# Shaping a minibinder against ribosome-binding factor A

The target is ribosome-binding factor A from an unclassified Candidatus Omnitrophota bacterium, a member of a family that helps the small ribosomal subunit mature. The site spans a helix near its N-terminus, neighbouring strands and loops, and a long C-terminal helix.

Target sequence: MKRTDRVASQIMREVADIIQKEIKNPHLGFVTITSADVTPDLKLAKVYFSVLGDDQQKTDSHNALMHSGRFIRKQLAARLNMRYTPFLDFHIDASIEHVSKIDNILKKINDERKEDADID

The starting binder has 69 residues in three helices: MELREGLQVLQRGVERAKERLERAGQNPPSEAALRAAAAFVLRRVIRELPDDEDYLRFEFDRQVRHFLQ

Predicted starting complex, target first:
């Protein structure tokens, strides 16, 4: 595993925890961090997120994260063992799957559960 | 399965489990009941994304709390 991949994975998880535990902004909706990418020089991390809700909640959440970016980076620096903590650039995840595809996957999962129960 | 897809499936699974319990007369359901009702979806998603188990459990806890708010 490349160092940039390990760093990106760690940033994703730590940023999610920081947002959950440390950010008290009423305009921040229910945000899920879905991925992160780090530049090869480790100076910038692109952090992708989704928001449960409508487009206004997505916009408000994006603005809230950008407003909190310096604070989040400060908290991140305390958690990473790196010389230089990447700057954070927050992006709404445009790759989120259609609801119908997700419902089909969920249906398949639930059908597996029912099939197992019927065997007994 | 990609992580973003797994997170969506998990979130929808928790939401649907809450709805199912509400239709059955638990409104709101207890945290224990909701966790139990959605546990199969969590296990199945972890099976597809084993390297993300800790993150999926972290998000599952957040999702359960959110839907019970």
């Amino acid at each position: 595993m490349k160092r940039t991949d390990r760093v990106a994975s760690q940033i994703m998880r730590e940023v999610a925890d920081i947002i959950q535990k440390e950010i008290k902004n009423p305009h921040l909706g229910f945000v899920t961090i879905t991925s992160a990418d780090v530049t090869p020089d480790l100076k910038l991390a692109k952090v992708y997120f989704s928001v449960l809700g409508d487009d206004q909640q997505k916009t408000d959440s994006h603005n809230a994260l950008m407003h909190s970016g310096r604070f989040i980076r400060k908290q991140l620096a305390a958690r990473l063992n790196m010389r230089y903590t990447p700057f954070l650039d927050f992006h709404i995840d445009a790759s989120i799957e259609h609801v119908s595809k997700i419902d089909n996957i969920l249906k398949k999962i639930n059908d597996e559960r029912k099939e197992d129960a019927d065997i007994d | 399965m990609e992580l973003r897809e797994g997170l969506q499936v998990l979130q929808r699974g928790v939401e649907r489990a809450k709805e199912r319990l509400e239709r059955a007369g638990q409104n709101p359901p207890s945290e224990a009941a909701l966790r139990a009702a959605a546990a199969f979806v969590l296990r199945r998603v972890i099976r597809e994304l084993p390297d993300d188990e800790d993150y999926l459990r972290f998000e599952f806890d957040r999702q359960v709390r959110h839907f019970l708010q």

All structures here are computed, and computation rather than experiment also decides whether a mutation strengthens binding, weakens it or leaves it alone. Each step makes one mutation in the parent sequence, meaning the best binder so far, and the mutation is carried forward only if it scores above that parent.

## The third helix and the loop before it

The first step is Arg62Trp. In the binder's third helix, Arg62 lies against target Gln20 and Phe30, and hydrogen bonds to Gln20 and the backbone of Val31. The modelled interface deteriorates sharply. Tryptophan keeps the bond to target Gln20 and reaches Lys21, but gives up Phe30 and Val31. Its rigid ring probably cannot bridge helix and strand as arginine does.

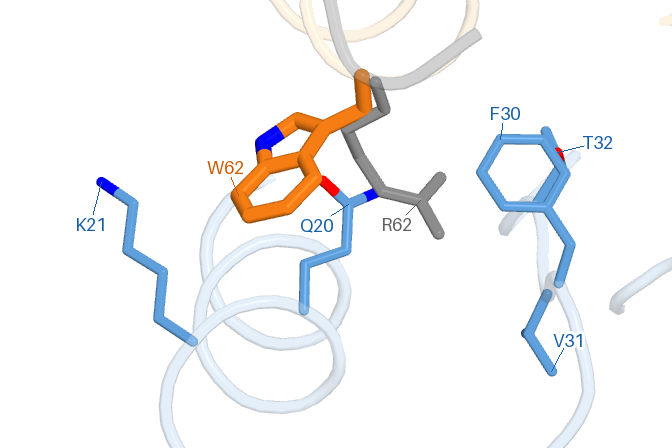
Arg62Trp, with the old side chain gray, the new one orange, and target Gln20, Lys21, Phe30 and Val31 among the residues in blue. Here and below, any dashes link polar atoms that lie close in one sampled model; the discussion ignores those that don't recur across predictions.

Asp52Asn removes a charge from a binder loop position that has no stable contact with the target. The variant scores level with the parent sequence. Asparagine also stays clear of the target, which may explain why the charge matters so little.

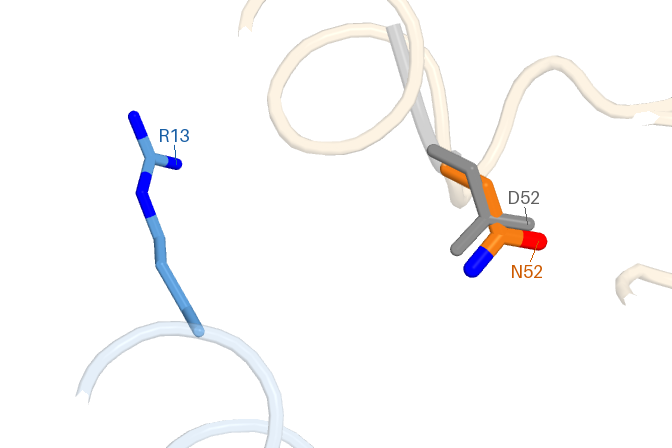
Asp52Asn, shown with target Arg13.

## Facing the target's strands and N-terminal helix

Leu7Met alters a residue of the binder's first helix that rests on target Thr32 and Thr34. This variant is expected to be a much weaker binder. Methionine meets the same threonines, although binder Gln8 loses its hydrogen bond to the target backbone. Hydrophobicity alone seems insufficient, and leucine's compact, branched shape may seat the helix better.

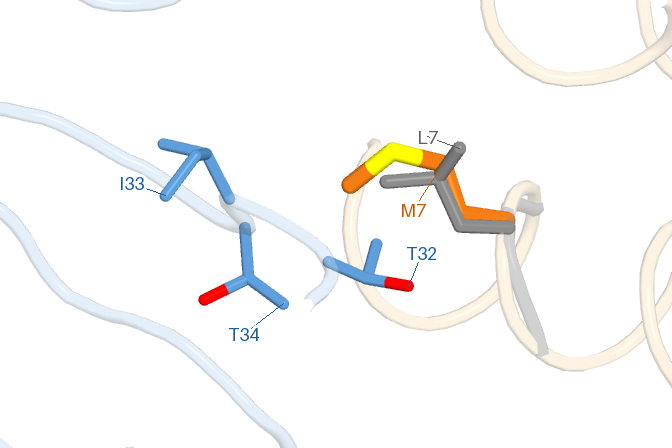
Leu7Met beside target Thr32, Ile33 and Thr34.

Next comes Tyr55Lys, in the third helix. The tyrosine covers target Met12, Arg13 and Ala16 and hydrogen bonds to the backbone of Ile33. The mutant scores far below the parent sequence and cannot be placed reliably on the target. Lysine lacks the ring and hydroxyl that likely anchor this spot, and it would bring a positive charge near target Arg13.

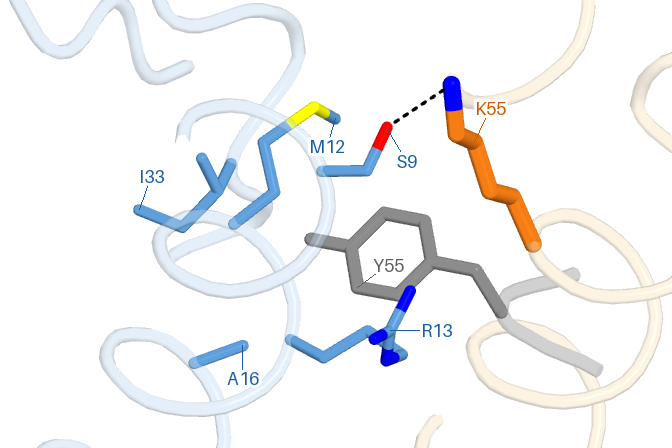
Tyr55Lys with target Met12, Arg13, Ala16 and Ile33.

Further along that helix, Arg65Val replaces a residue with no consistent target partner. The modelled interface deteriorates severely, leaving the binder's position uncertain. Direct contacts do not explain this, though the low helix propensity of valine is one possible cause.

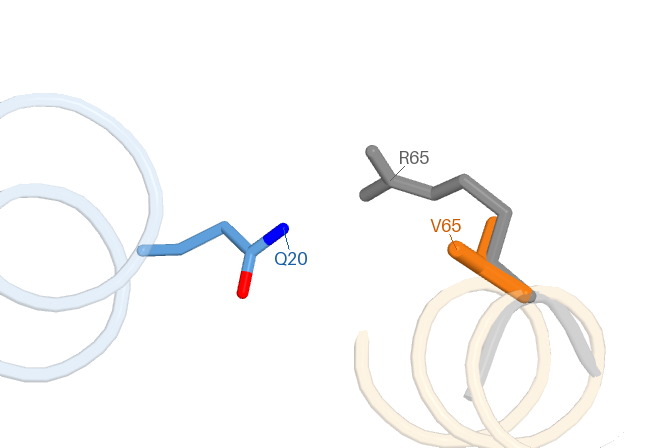
Arg65Val laid onto the earlier design's pose, with target Gln20.

## The first helix, between strands and C-terminal helix

Gln8Arg changes a residue that touches target Ile96, Glu97 and Ile102 and hydrogen bonds to the Glu97 backbone. Predicted binding is essentially unchanged. Arginine forms a salt bridge with target Glu97 and retains Ile102, but loses Ile96 and the backbone bond, so gains and losses plausibly cancel.

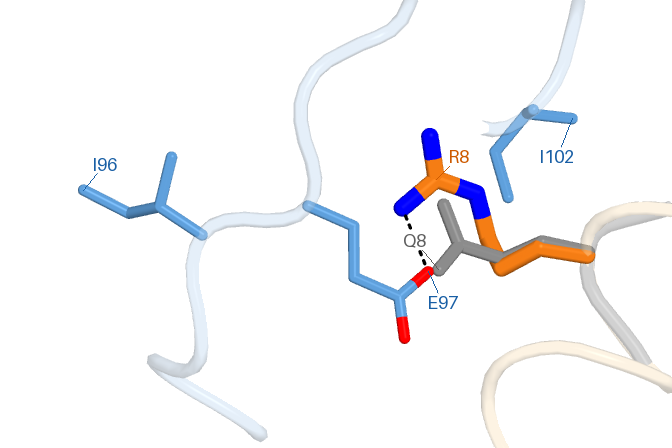
Gln8Arg among target Ile96, Glu97 and Ile102.

Leu7Lys puts a positive charge where leucine lies across target Thr32 and Thr34. The result scores far below the parent sequence, and no dependable bound arrangement emerges. Covering the threonines with lysine probably means stripping water from a charge without adequate compensation.

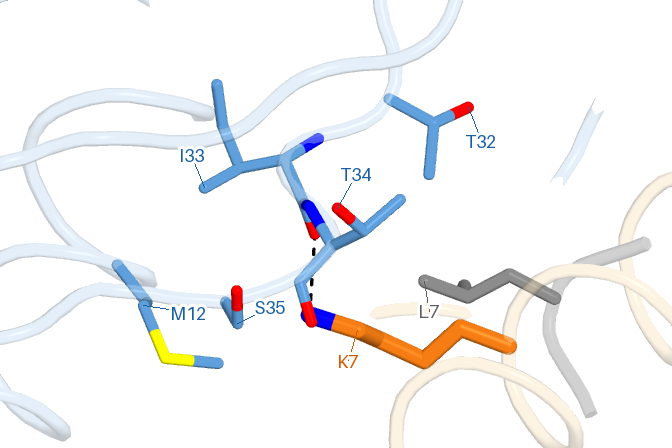
Leu7Lys with target Met12 and the strand from Thr32 to Ser35.

Leu7Glu places a negative charge over the same two target threonines. A far weaker binder is expected, again with no trustworthy placement. Since both charges and methionine all fare badly, the position appears to need leucine's shape as well as its nonpolar character.

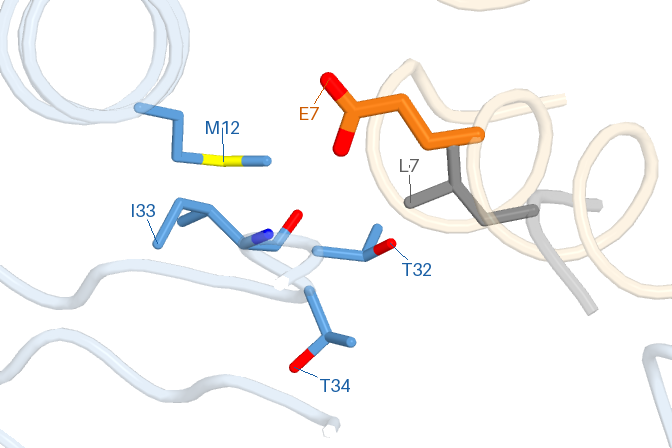
Leu7Glu with target Met12, Thr32, Ile33 and Thr34.

Gln8Met swaps the amide beside target Ile96, Glu97 and Ile102 for a flexible, nonpolar side chain. The modelled interface improves, and this variant becomes the parent sequence. Methionine keeps target Ile102 and exchanges the Glu97 backbone bond for contact with Thr32 and Ser50, while binder Arg4 gains a hydrogen bond to target Ser35. It likely fills the space between the target's strands and C-terminal helix better than polar glutamine or arginine.

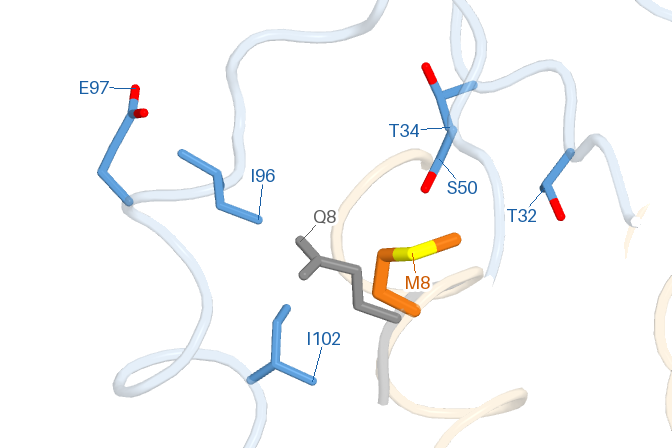
Gln8Met amid target Thr32, Ser50, Ile96, Glu97 and Ile102.

Glu5Ser shortens a residue that now forms a salt bridge with target Lys101 and leans on Ile102. It scores on a par with the new parent sequence, so glutamate stays. Serine only grazes target Ile102, suggesting that the salt bridge adds little, as is common for charge pairs exposed to water.

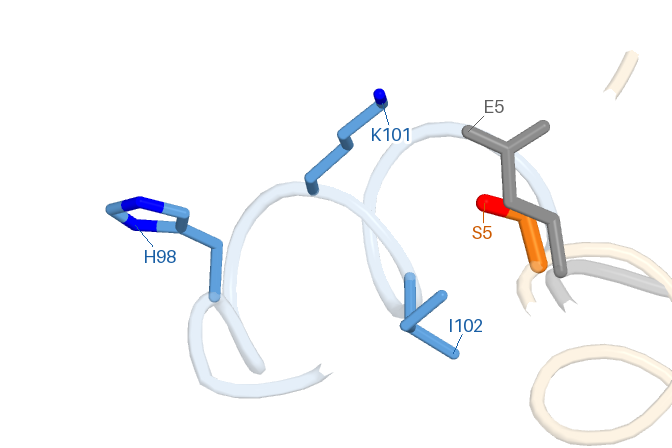
Glu5Ser near target His98, Lys101 and Ile102.

## Along the two target helices

Glu59Phe introduces a large ring into the binder's third helix, where glutamate just brushes target Ala16 and Thr32. The modelled interface deteriorates greatly. Phenylalanine settles against target Thr32, while binder Met8 loses its own contact with that residue. The ring may be crowding a space that is already well used.

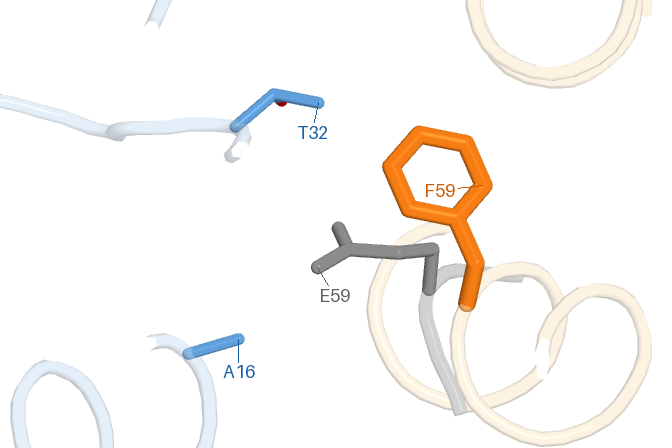
Glu59Phe beside target Ala16 and Thr32.

In the binder's second helix, Val41Ile adds a carbon to a side chain resting on target Leu106. The variant is expected to bind about as well as the parent sequence. Isoleucine meets the same leucine, so either branched hydrophobic residue seems adequate.

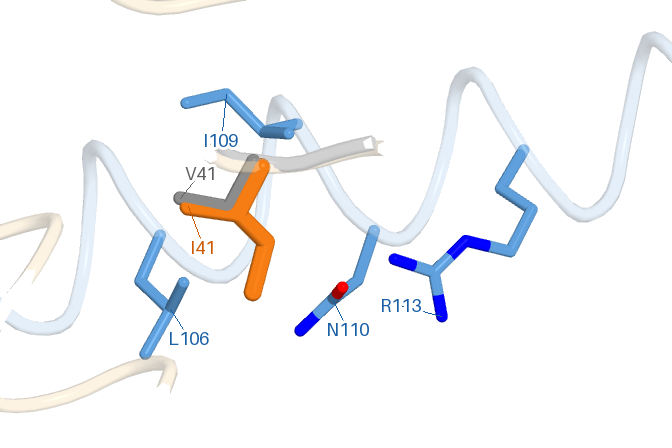
Val41Ile facing target Leu106, Ile109, Asn110 and Arg113.

Gly13Pro replaces a first-helix glycine that makes only glancing contact with target Leu106. It scores far below the parent sequence, even though proline makes fuller contact with that leucine. Proline lacks the backbone NH needed for helical hydrogen bonding, so strain within the binder probably outweighs the added packing.

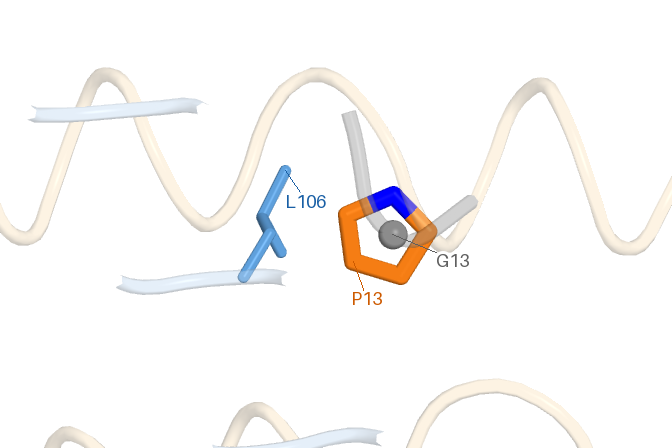
Gly13Pro next to target Leu106.

Glu59Gln turns the acid lightly touching target Ala16 and Thr32 into an amide of similar size. The variant is expected to be a stronger binder, and Gln59 joins Met8 in the parent sequence. Glutamine still only skims those target residues, along with Ile33, so contacts hardly explain the gain. A neutral group may be less costly to shield from water, provided it avoids the bulk of phenylalanine.

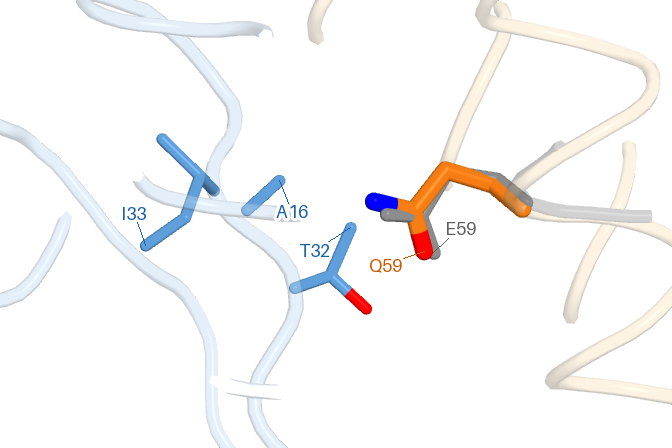
Glu59Gln with target Ala16, Thr32 and Ile33.

Phe40Leu trims a second-helix residue lying against target Ile109, Glu112 and Arg113. The modelled interface holds steady, and the parent sequence keeps phenylalanine. Leucine loses target Glu112 but still covers Ile109 and Arg113, which suggests that the aromatic ring is dispensable.

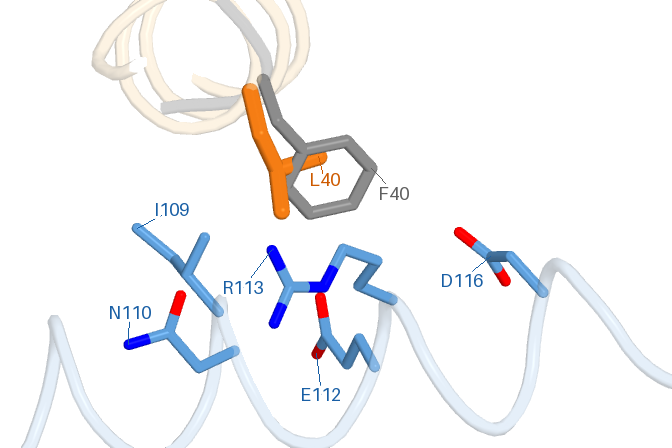
Phe40Leu opposite target Ile109, Glu112 and Arg113.

## Polar contacts around the strands

Arg4Leu changes a first-helix residue that hydrogen bonds to target Ser35 and Ser95, forms a salt bridge with Asp93 and touches Ile96. The mutant scores below the parent sequence. Leucine lies against target Thr34, Asp93, Ser95 and Ile96 without any polar bonds. It may cover polar groups while offering nothing to replace the water they lose.

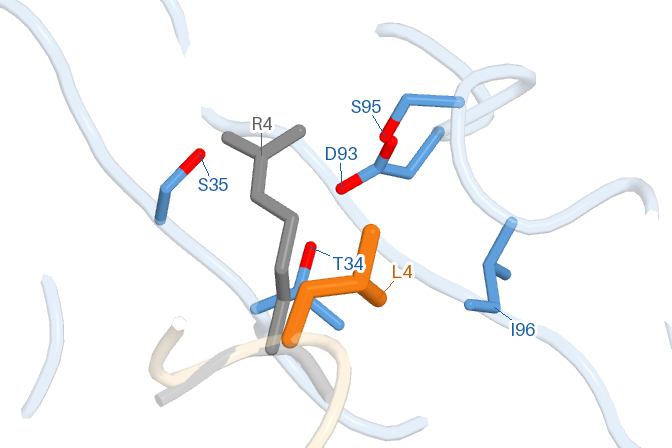
Arg4Leu among target Thr34, Ser35, Asp93, Ser95 and Ile96.

Arg62Tyr substitutes a phenol for the arginine that links target Gln20, Phe30 and the Val31 backbone. A weaker binder is expected. Tyrosine stays against target Gln20 and Phe30 but makes neither of arginine's hydrogen bonds. Tryptophan also misses target Val31, pointing to that backbone bond as a likely part of arginine's advantage.

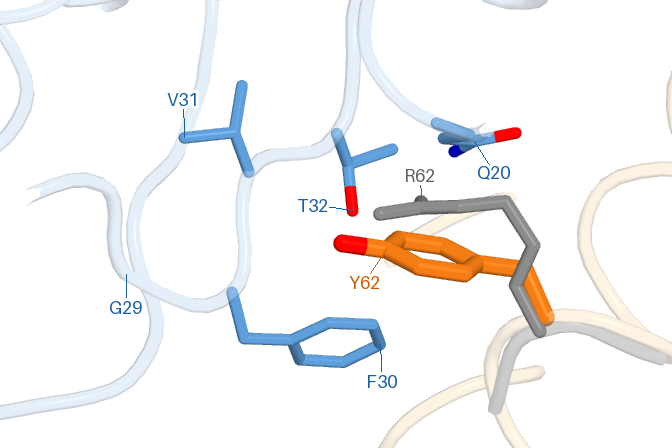
Arg62Tyr with target Gln20, Phe30 and Val31.

Arg4Gly removes the side chain that engages target Ser35, Asp93, Ser95 and Ile96. The variant scores about the same as the parent sequence, which retains arginine. Glycine scarcely reaches target Thr34 and Ile96. Arginine's bonds therefore seem to bring little net benefit, and leucine's penalty more likely comes from what it adds to this polar patch.

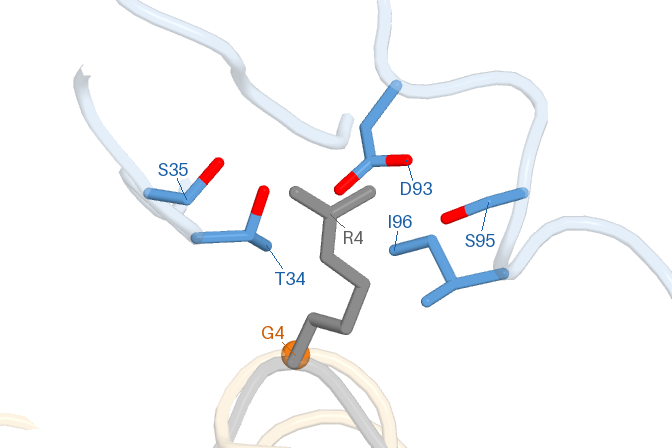
Arg4Gly with target Thr34, Ser35, Asp93, Ser95 and Ile96.

## The interface as a whole

The best design carries Gln8Met and Glu59Gln. It scores far above the starting binder, and its interface is predicted with confidence.

Final sequence: MELREGLMVLQRGVERAKERLERAGQNPPSEAALRAAAAFVLRRVIRELPDDEDYLRFQFDRQVRHFLQ

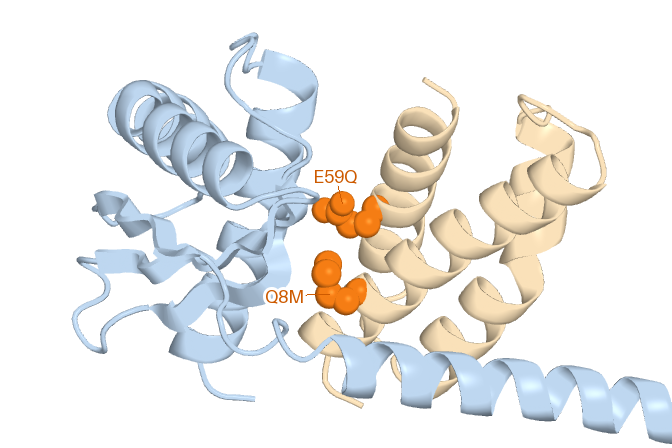
The final complex, with the target pale blue, the binder pale orange, and the side chains of binder Met8 and Gln59 as orange spheres.

The predictions favor a binder anchored around the target strand from Val31 to Thr34. Binder position 7 prefers leucine over the target's threonines, and position 8 a flexible, nonpolar methionine spanning target Thr32, Ser50 and Ile102. Binder Tyr55 and Arg62 each combine packing against the target's N-terminal helix with a hydrogen bond to the strand's backbone. Between them, binder position 59 does best with neutral, moderately sized glutamine.

The target's C-terminal helix appears more accommodating, accepting either hydrophobic residue tried at binder positions 40 and 41. The salt bridges of binder Arg4 and Glu5 can each be lost at little predicted cost.

The changes to avoid in the binder are charge or methionine at 7, lysine at 55, aromatic rings at 59 or 62, and leucine at 4. The predictions also disfavor proline at 13 and valine at 65, suggesting that sound helices matter even where a residue has little or no contact with the target.